# Side-chain requirements of a nanobody against a bacterial toxin

The target was a bacterial toxin, represented by a sequence that may cover only one of its domains: MFEWNEEKNKLLKKERGIGFEDIVMAIDDGGILDVLDHPDQSRYPGQKIYVVSALGYVYMVPYVRSEQAIFLKTIIPSRKAKKQYLGDSNV

The starting binder was a nanobody (VHH) of 126 residues: EVQLVESGGGLVQPGGSLRLSCAASGRILSTNINAWYRQAPGKGRELVAGIFPSGETFYADSVKGRFTISRDNAKNTLYLQMNSLRPEDTAVYYCAAGVKYSASYGEFNPDGADYWGQGTLVTVSS

Co-folded model of the target and the binder:
């Protein structure tokens, strides 16, 4: 069960052409490549990041989990993650 | 050609412990989602535990607190430590790499796995 801030979702769609619905579809299709701890655990304790392959690219998707839902925070395109997880192979 | 080979299965009494190993012939464990599955007689194959490239882990409810998945990247080996074993843990245990994960259902989908071992039998019997 996924939740998000809809105002943020609208902004992401307008600025980047990708929304949380696209991320959820990619997750359901097995697009999660990795799960990371947030690098700043002192500020964001318990926050994690999905590394998601979607729409031909790789995104870092910070999230918080509760008993009721997974709350998606934002969608960050990452060239570094694309190279690390999918490589630069053009095949 | 990359292969996965399980070892460490055997006969053990209830309450006992066993450690399964899965050796990979190539460097596929550290860059993929890995998992252990098991298949008991007359049942379908089920997820036991999964591990992400980062080291994050996931466990089936039936084994939480008793089983530990781990990976040694230097030895290119995946492990499953099984403690407090019960007769219902009796199954053939399979190692898999390149597994797909769905956060919606907490599932490590075996149909998408790129690599499989041949399995190792664990029998828990009094």
């Amino acid at each position: 069960m996924f939740e998000w801030n809809e105002e943020k979702n609208k902004l992401l769609k307008k600025e980047r052409g990708i929304g949380f619905e696209d991320i959820v579809m990619a997750i359901d299709d097995g697009g999660i490549l990795d799960v990371l701890d947030h690098p700043d655990q002192s500020r964001y304790p318990g926050q994690k990041i999905y590394v998601v392959s979607a729409l031909g690219y790789v995104y870092m998707v910070p999230y918080v989990r509760s008993e009721q839902a997974i709350f998606l925070k934002t969608i960050i395109p990452s060239r570094k993650a694309k190279k690390q997880y999918l490589g630069d192979s053009n095949v | 050609e990359v292969q996965l080979v399980e070892s460490g299965g055997g006969l053990v009494q209830p309450g006992g412990s066993l450690r399964l190993s899965c050796a990979a012939s190539g460097r596929i464990l550290s860059t993929n989602i890995n998992a252990w599955y098991r298949q008991a007689p007359g049942k379908g194959r089920e997820l036991v535990a999964g591990i992400f490239p980062s080291g994050e882990t996931f466990y089936a409810d039936s084994v939480k607190g008793r089983f530990t998945i781990s990976r040694d990247n230097a030895k290119n080996t995946l492990y499953l430590q099984m403690n407090s074993l019960r007769p219902e843990d009796t199954a053939v245990y399979y190692c898999a790499a390149g597994v797909k994960y769905s956060a919606s259902y907490g599932e490590f989908n075996p149909d998408g796995a790129d690599y499989w071992g041949q399995g190792t039998l664990v029998t828990v019997s009094s």

Residues are numbered sequentially along each chain, not by an antibody convention. The site centred on a target strand running from L33 to D37, together with the preceding loop residue I32, the strand residues K48 and Y50, and the helical residue D28. Binder CDR2 met the strand through F52, P53, S54 and E56, while Y101, A103 and S104 of CDR3 touched target I32, Y50 and D28, respectively.

All structures and changes in binding were computed, and none was measured in the laboratory. Each design was made by editing the working design, the best binder up to that point.

## S54I

Binder S54 formed backbone and side-chain hydrogen bonds to target D34, and another to the backbone of target V35. Swapping in isoleucine was predicted to leave a far weaker binder, and the edit was discarded. No reliable pose emerged, probably because isoleucine adds bulk and lacks the bonding hydroxyl.

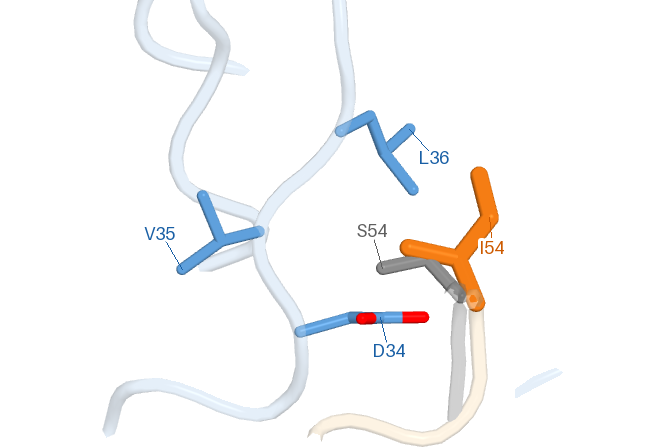
S54I overlaid on the earlier pose, with the old side chain gray, the new one orange, and target D34, V35 and L36 blue. Dashes in these pictures mark polar contacts in a single prediction; the description keeps to bonds found in a majority of the models.

## F52I

Binder F52, which rested against target D34 and V35, became isoleucine. The edit seemed to hurt predicted binding severely and was not kept. The complex could not be placed with confidence, suggesting that a branched hydrophobic group could not stand in for the flat ring.

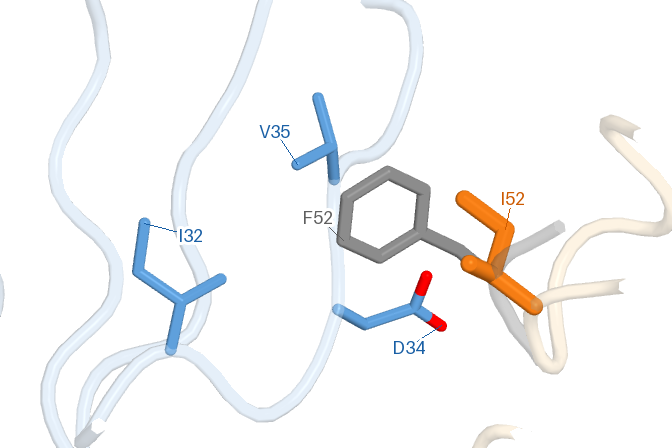
F52I beside target I32, D34 and V35.

## F52K

Lysine next replaced the same ring over target D34 and V35. The F52K variant was expected to bind far worse and was set aside. Its pose was uncertain, and any attraction to target D34 apparently failed to repay the lost packing.

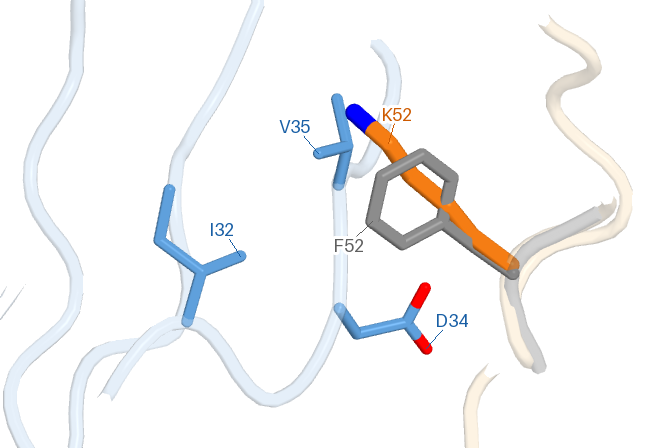
F52K overlaid on the earlier pose, with target I32, D34 and V35.

## F52H

Histidine offered a different ring for the contact between binder F52 and target D34 and V35. Computed binding was far weaker than that of the working design, which was retained. No dependable pose was found, perhaps because imidazole is smaller and more polar than a phenyl ring.

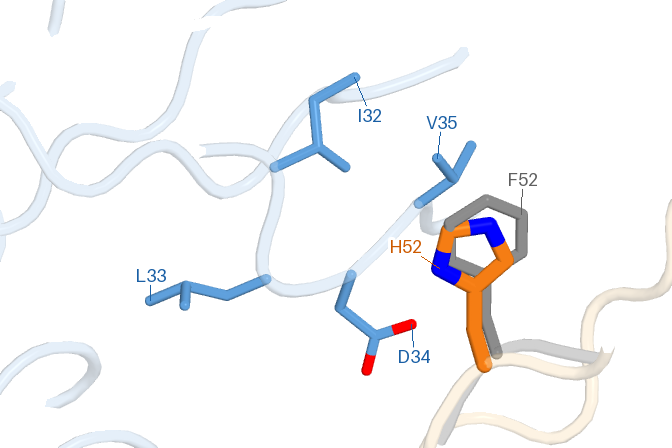
F52H beside target I32, L33, D34 and V35.

## S54Y + E56R

This design changed both the hydrogen-bonding S54 and binder E56, which touched target V35 and formed a salt bridge with target K48, despite lying near the like charge of target D37. The variant was dropped, with far worse predicted binding. No trustworthy pose remained. Losing the serine bonds or bringing arginine near target K48 could each have been costly, but their effects were not separated.

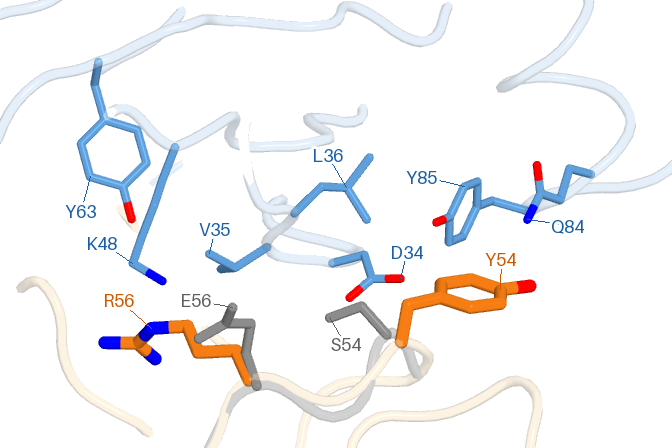
S54Y + E56R overlaid on the earlier pose, with target residues including D34, V35 and K48.

## S54D

Aspartate replaced binder S54, the partner of target D34 and V35. The swap left a much weaker binder in the prediction and was rejected. There was no reliable pose to inspect, but a carboxylate cannot donate hydrogen bonds as serine does and might repel target D34.

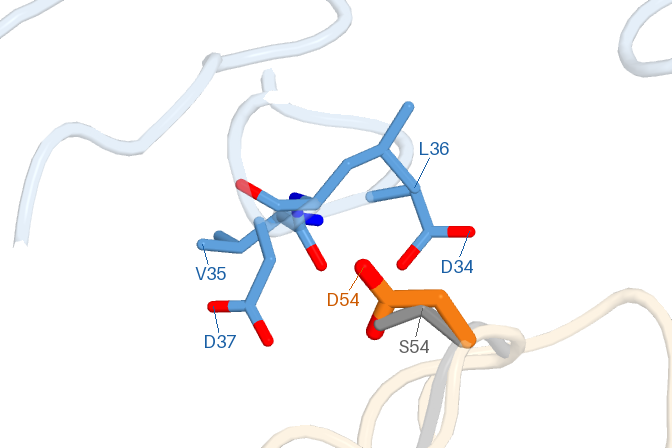
S54D overlaid on the earlier pose, with target D34, V35, L36 and D37.

## I33L

Binder I33, in CDR1, only grazed target I32 and L33. Changing it to leucine appeared to hurt modelled binding, so isoleucine stayed. The pose became uncertain, which such marginal contacts did not explain.

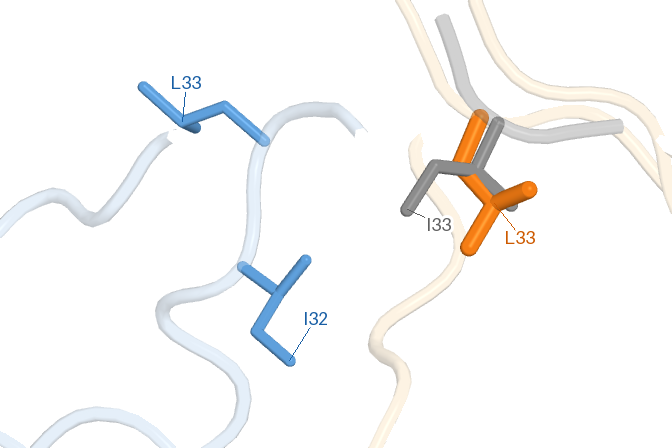
Binder I33L beside target I32 and L33.

## S54W

Tryptophan was placed where binder S54 bonded to target D34 and V35. This variant was predicted to bind far worse and was not pursued. It had no convincing pose, consistent with a position that required a small hydroxyl group close to the strand.

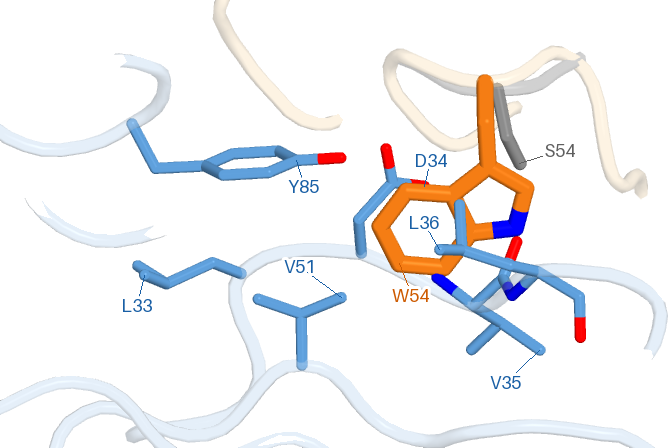
S54W overlaid on the earlier pose, with target residues including D34, V35 and Y85.

## I33T + F52M

Threonine replaced binder I33, at the edge of target I32 and L33, and methionine replaced F52, over target D34 and V35. Predicted binding fell far below that of the working design, and neither edit was kept. The pose was unresolved. Loss of the phenyl ring would fit the earlier results, although I33T may also have contributed.

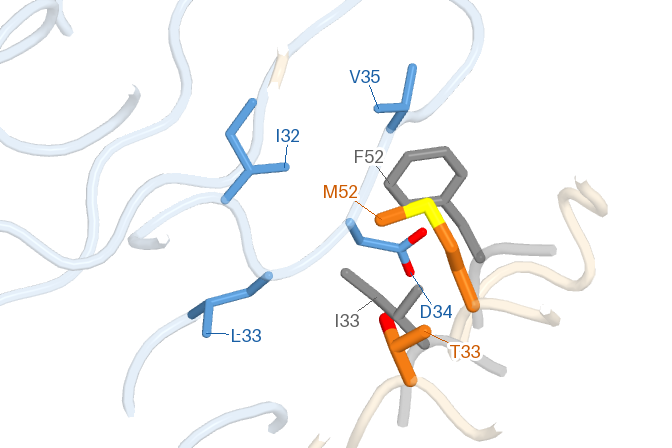
I33T + F52M beside target I32, L33, D34 and V35.

## P53K

Binder P53, which lay against target D34, became lysine. The variant was discarded because it was expected to bind worse. Lysine contacted target Y85 instead, an exchange that apparently did not pay.

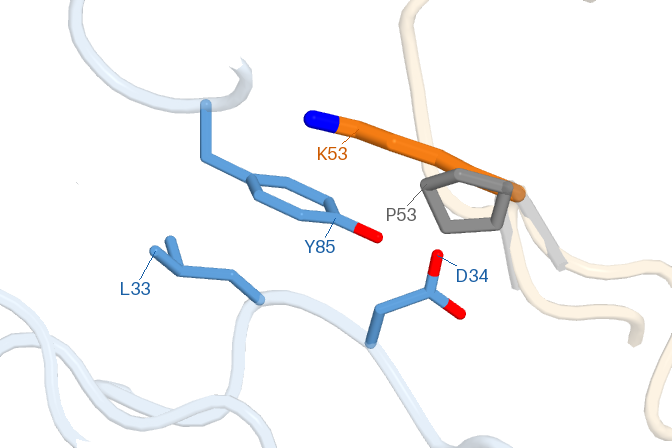
P53K beside target L33, D34 and Y85.

## S104R

In CDR3, binder S104 made a hydrogen bond to target D28. Swapping in arginine gave a stronger predicted binder, which became the working design. R104 formed a salt bridge with target D28 and leaned on target F2. Arginine probably suited this patch because it offers both a positive charge for the carboxylate and a long side chain for the aromatic ring.

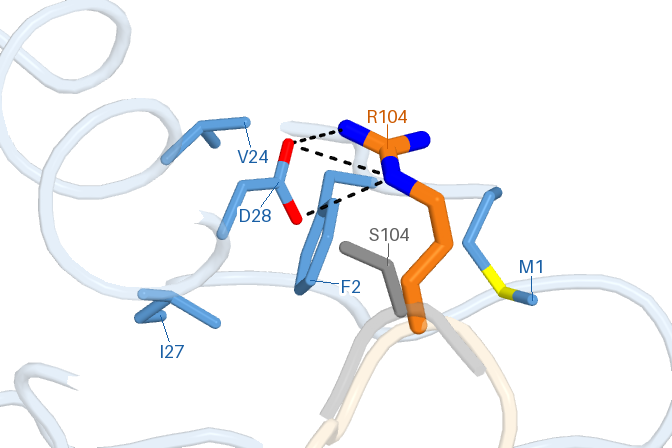
S104R beside target M1, F2, V24, I27 and D28.

## P53R

In the updated working design, binder P53 touched both D34 and Y85 of the target. Arginine here seemed to harm predicted binding, and proline was retained. R53 kept the Y85 contact and hydrogen-bonded to the backbone of target Q84, but the lost packing against D34 may have outweighed that bond.

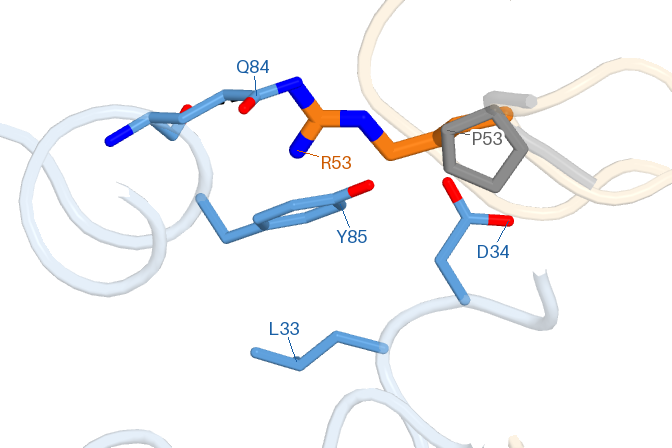
P53R beside target L33, D34, Q84 and Y85.

## P53Y + R104M

Tyrosine replaced binder P53, next to target D34 and Y85, while methionine replaced R104, the partner of target F2 and D28. The variant bound far worse in the prediction and was abandoned. It gave no credible pose. Methionine could not preserve the salt bridge, but the bulky tyrosine might equally have disturbed CDR2.

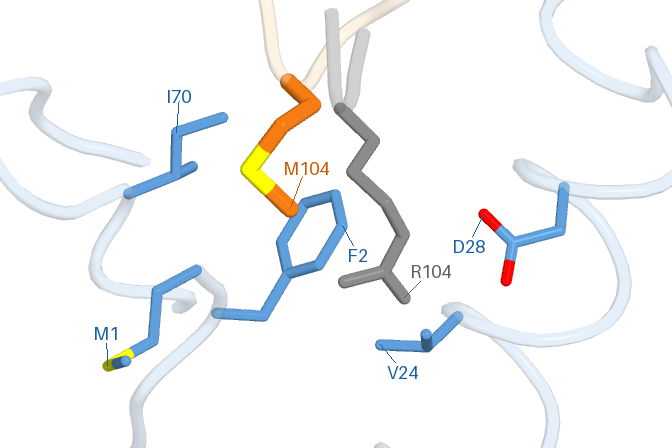
R104M beside target M1, F2, V24, D28 and I70.

## A103G

Glycine removed the methyl group of binder A103, which sat against target Y50. Modelled binding was weaker than that of the working design, so alanine remained. G103 only brushed target I27, I32, Y50, R65 and I70. The methyl group presumably filled a small, largely hydrophobic space, and glycine may also have loosened the loop.

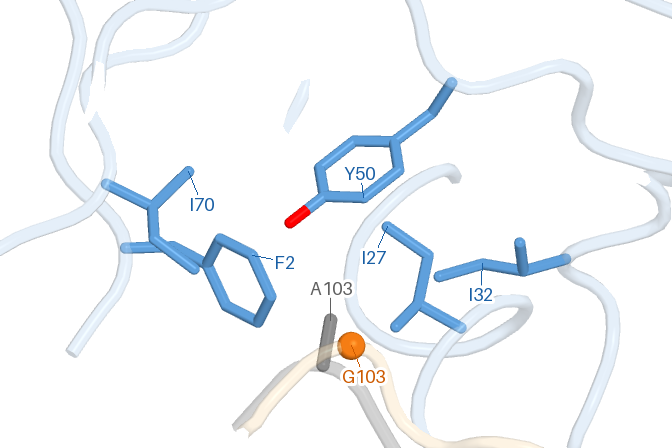
A103G beside target F2, I27, I32, Y50 and I70.

## G106N

Binder G106, which had no consistent target contact, became asparagine. The variant was kept as the working design, with better predicted binding. N106 rested against target R65, and binder A103 gained a backbone hydrogen bond to the same arginine. The edit may therefore have helped both directly and by settling the neighbouring part of CDR3.

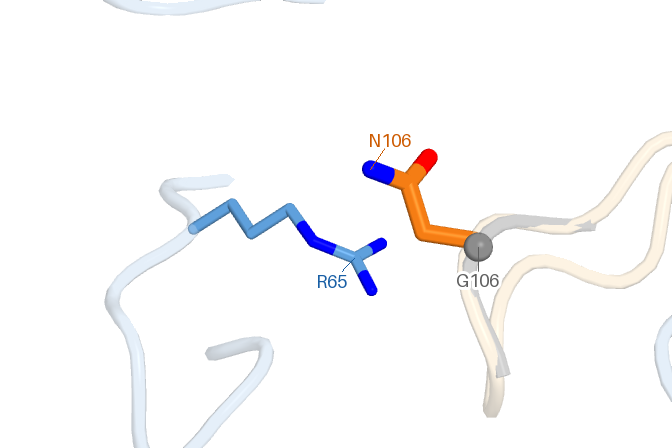
G106N beside target R65.

## F52I + P53H

Isoleucine and histidine replaced binder F52 and P53, which both touched target D34, with F52 also covering target V35. The swaps were predicted to leave a far weaker binder and were not adopted. No secure pose was obtained. F52I had been very damaging alone and could account for the result, leaving the effect of P53H unknown.

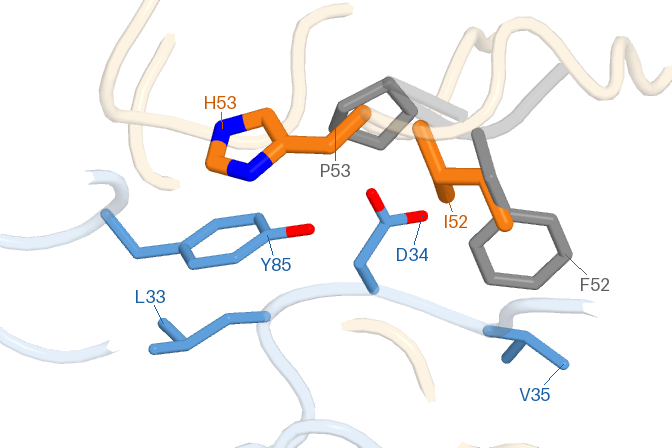
F52I + P53H beside target L33, D34, V35 and Y85.

## F52H

Histidine again replaced binder F52 over target D34 and V35, now with R104 and N106 present. The edit appeared to hurt computed binding greatly and was rejected. The pose was once more unreliable, suggesting that the added CDR3 contacts could not compensate for the missing phenylalanine.

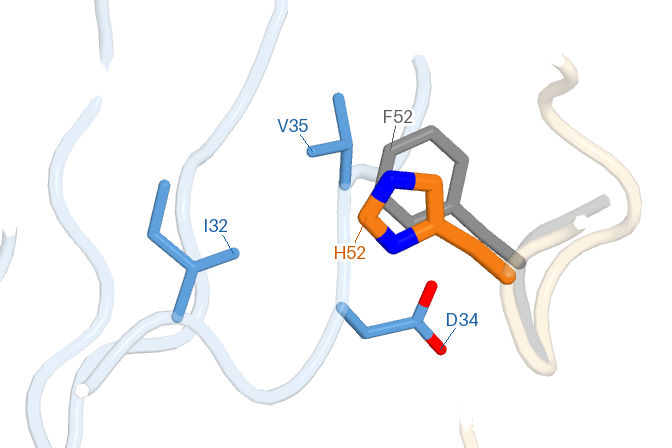
F52H beside target I32, D34 and V35.

## P53R + E107T

Arginine replaced binder P53, then in contact with target D34, and threonine replaced binder E107, which had no stable target contact. The variant was predicted to bind better, and both edits entered the working design. R53 made a backbone hydrogen bond to target D34 and lay against target Y85, while T107 still had no steady partner.

Unlike proline, arginine has a backbone NH to donate, yet P53R alone had lowered predicted binding in an earlier background, where this bond was absent. The difference could reflect N106, the removal of negative charge at position 107, or a combination, so neither edit could be credited separately.

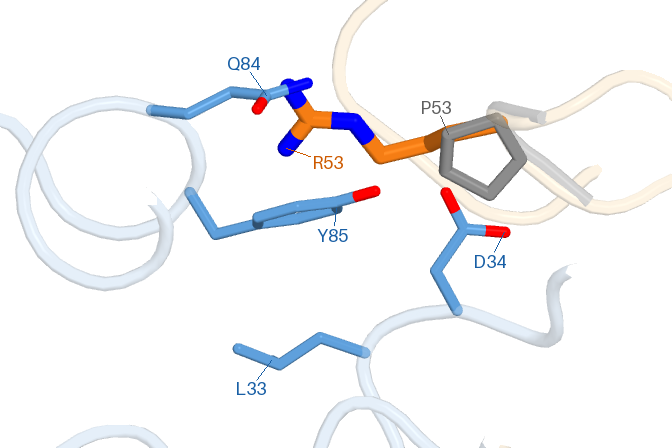
P53R beside target L33, D34, Q84 and Y85.

## R104Y

Tyrosine replaced binder R104, which touched target F2 and paired with target D28. Expected binding was weaker than that of the working design, and arginine was retained. Y104 made only glancing contact with target M1 and R65, so the decline probably reflected loss of the salt bridge and the F2 packing.

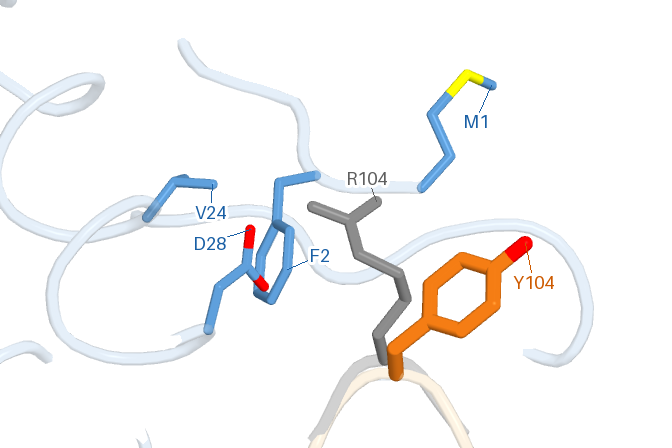
R104Y beside target M1, F2, V24 and D28.

## The final design and the preferences of the site

The best design overall carried P53R + S104R + G106N + E107T. It ranked far above the start in predicted binding, and its interface was modelled with confidence.

Final sequence: EVQLVESGGGLVQPGGSLRLSCAASGRILSTNINAWYRQAPGKGRELVAGIFRSGETFYADSVKGRFTISRDNAKNTLYLQMNSLRPEDTAVYYCAAGVKYSARYNTFNPDGADYWGQGTLVTVSS

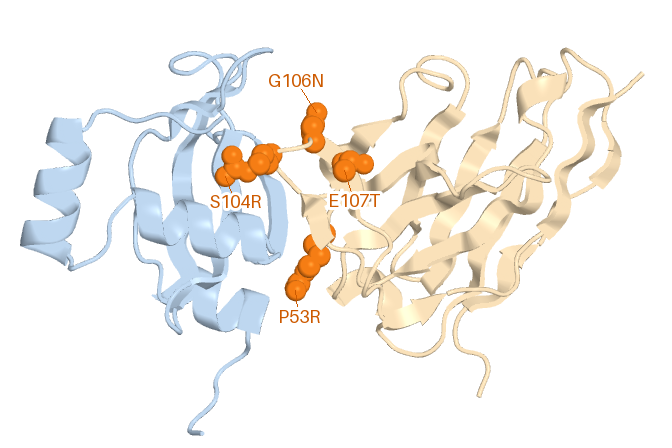
The final complex, with the target pale blue, the binder pale orange, and side chains that differ from the start as orange spheres.

The predictions favored a CDR2 closely matched to target D34 and V35, with a phenyl ring at binder position 52 and a small, hydrogen-bonding serine at 54. Every design that altered either fared far worse, whether the replacement was aliphatic, aromatic or charged. Position 53 depended on context: lysine or arginine alone was disfavored, whereas arginine was accepted alongside N106 and T107. Isoleucine was preferred to leucine at binder position 33. Binder E56 and Y101 kept their contacts with target K48 and I32, respectively, although neither was tested by a single edit.

In CDR3, the predictions favored alanine at 103 against target Y50, a long, positively charged arginine at 104 reaching target D28 and F2, and asparagine at 106 beside target R65. They argued against glycine at 103 and against exchanging the arginine at 104 for an uncharged side chain.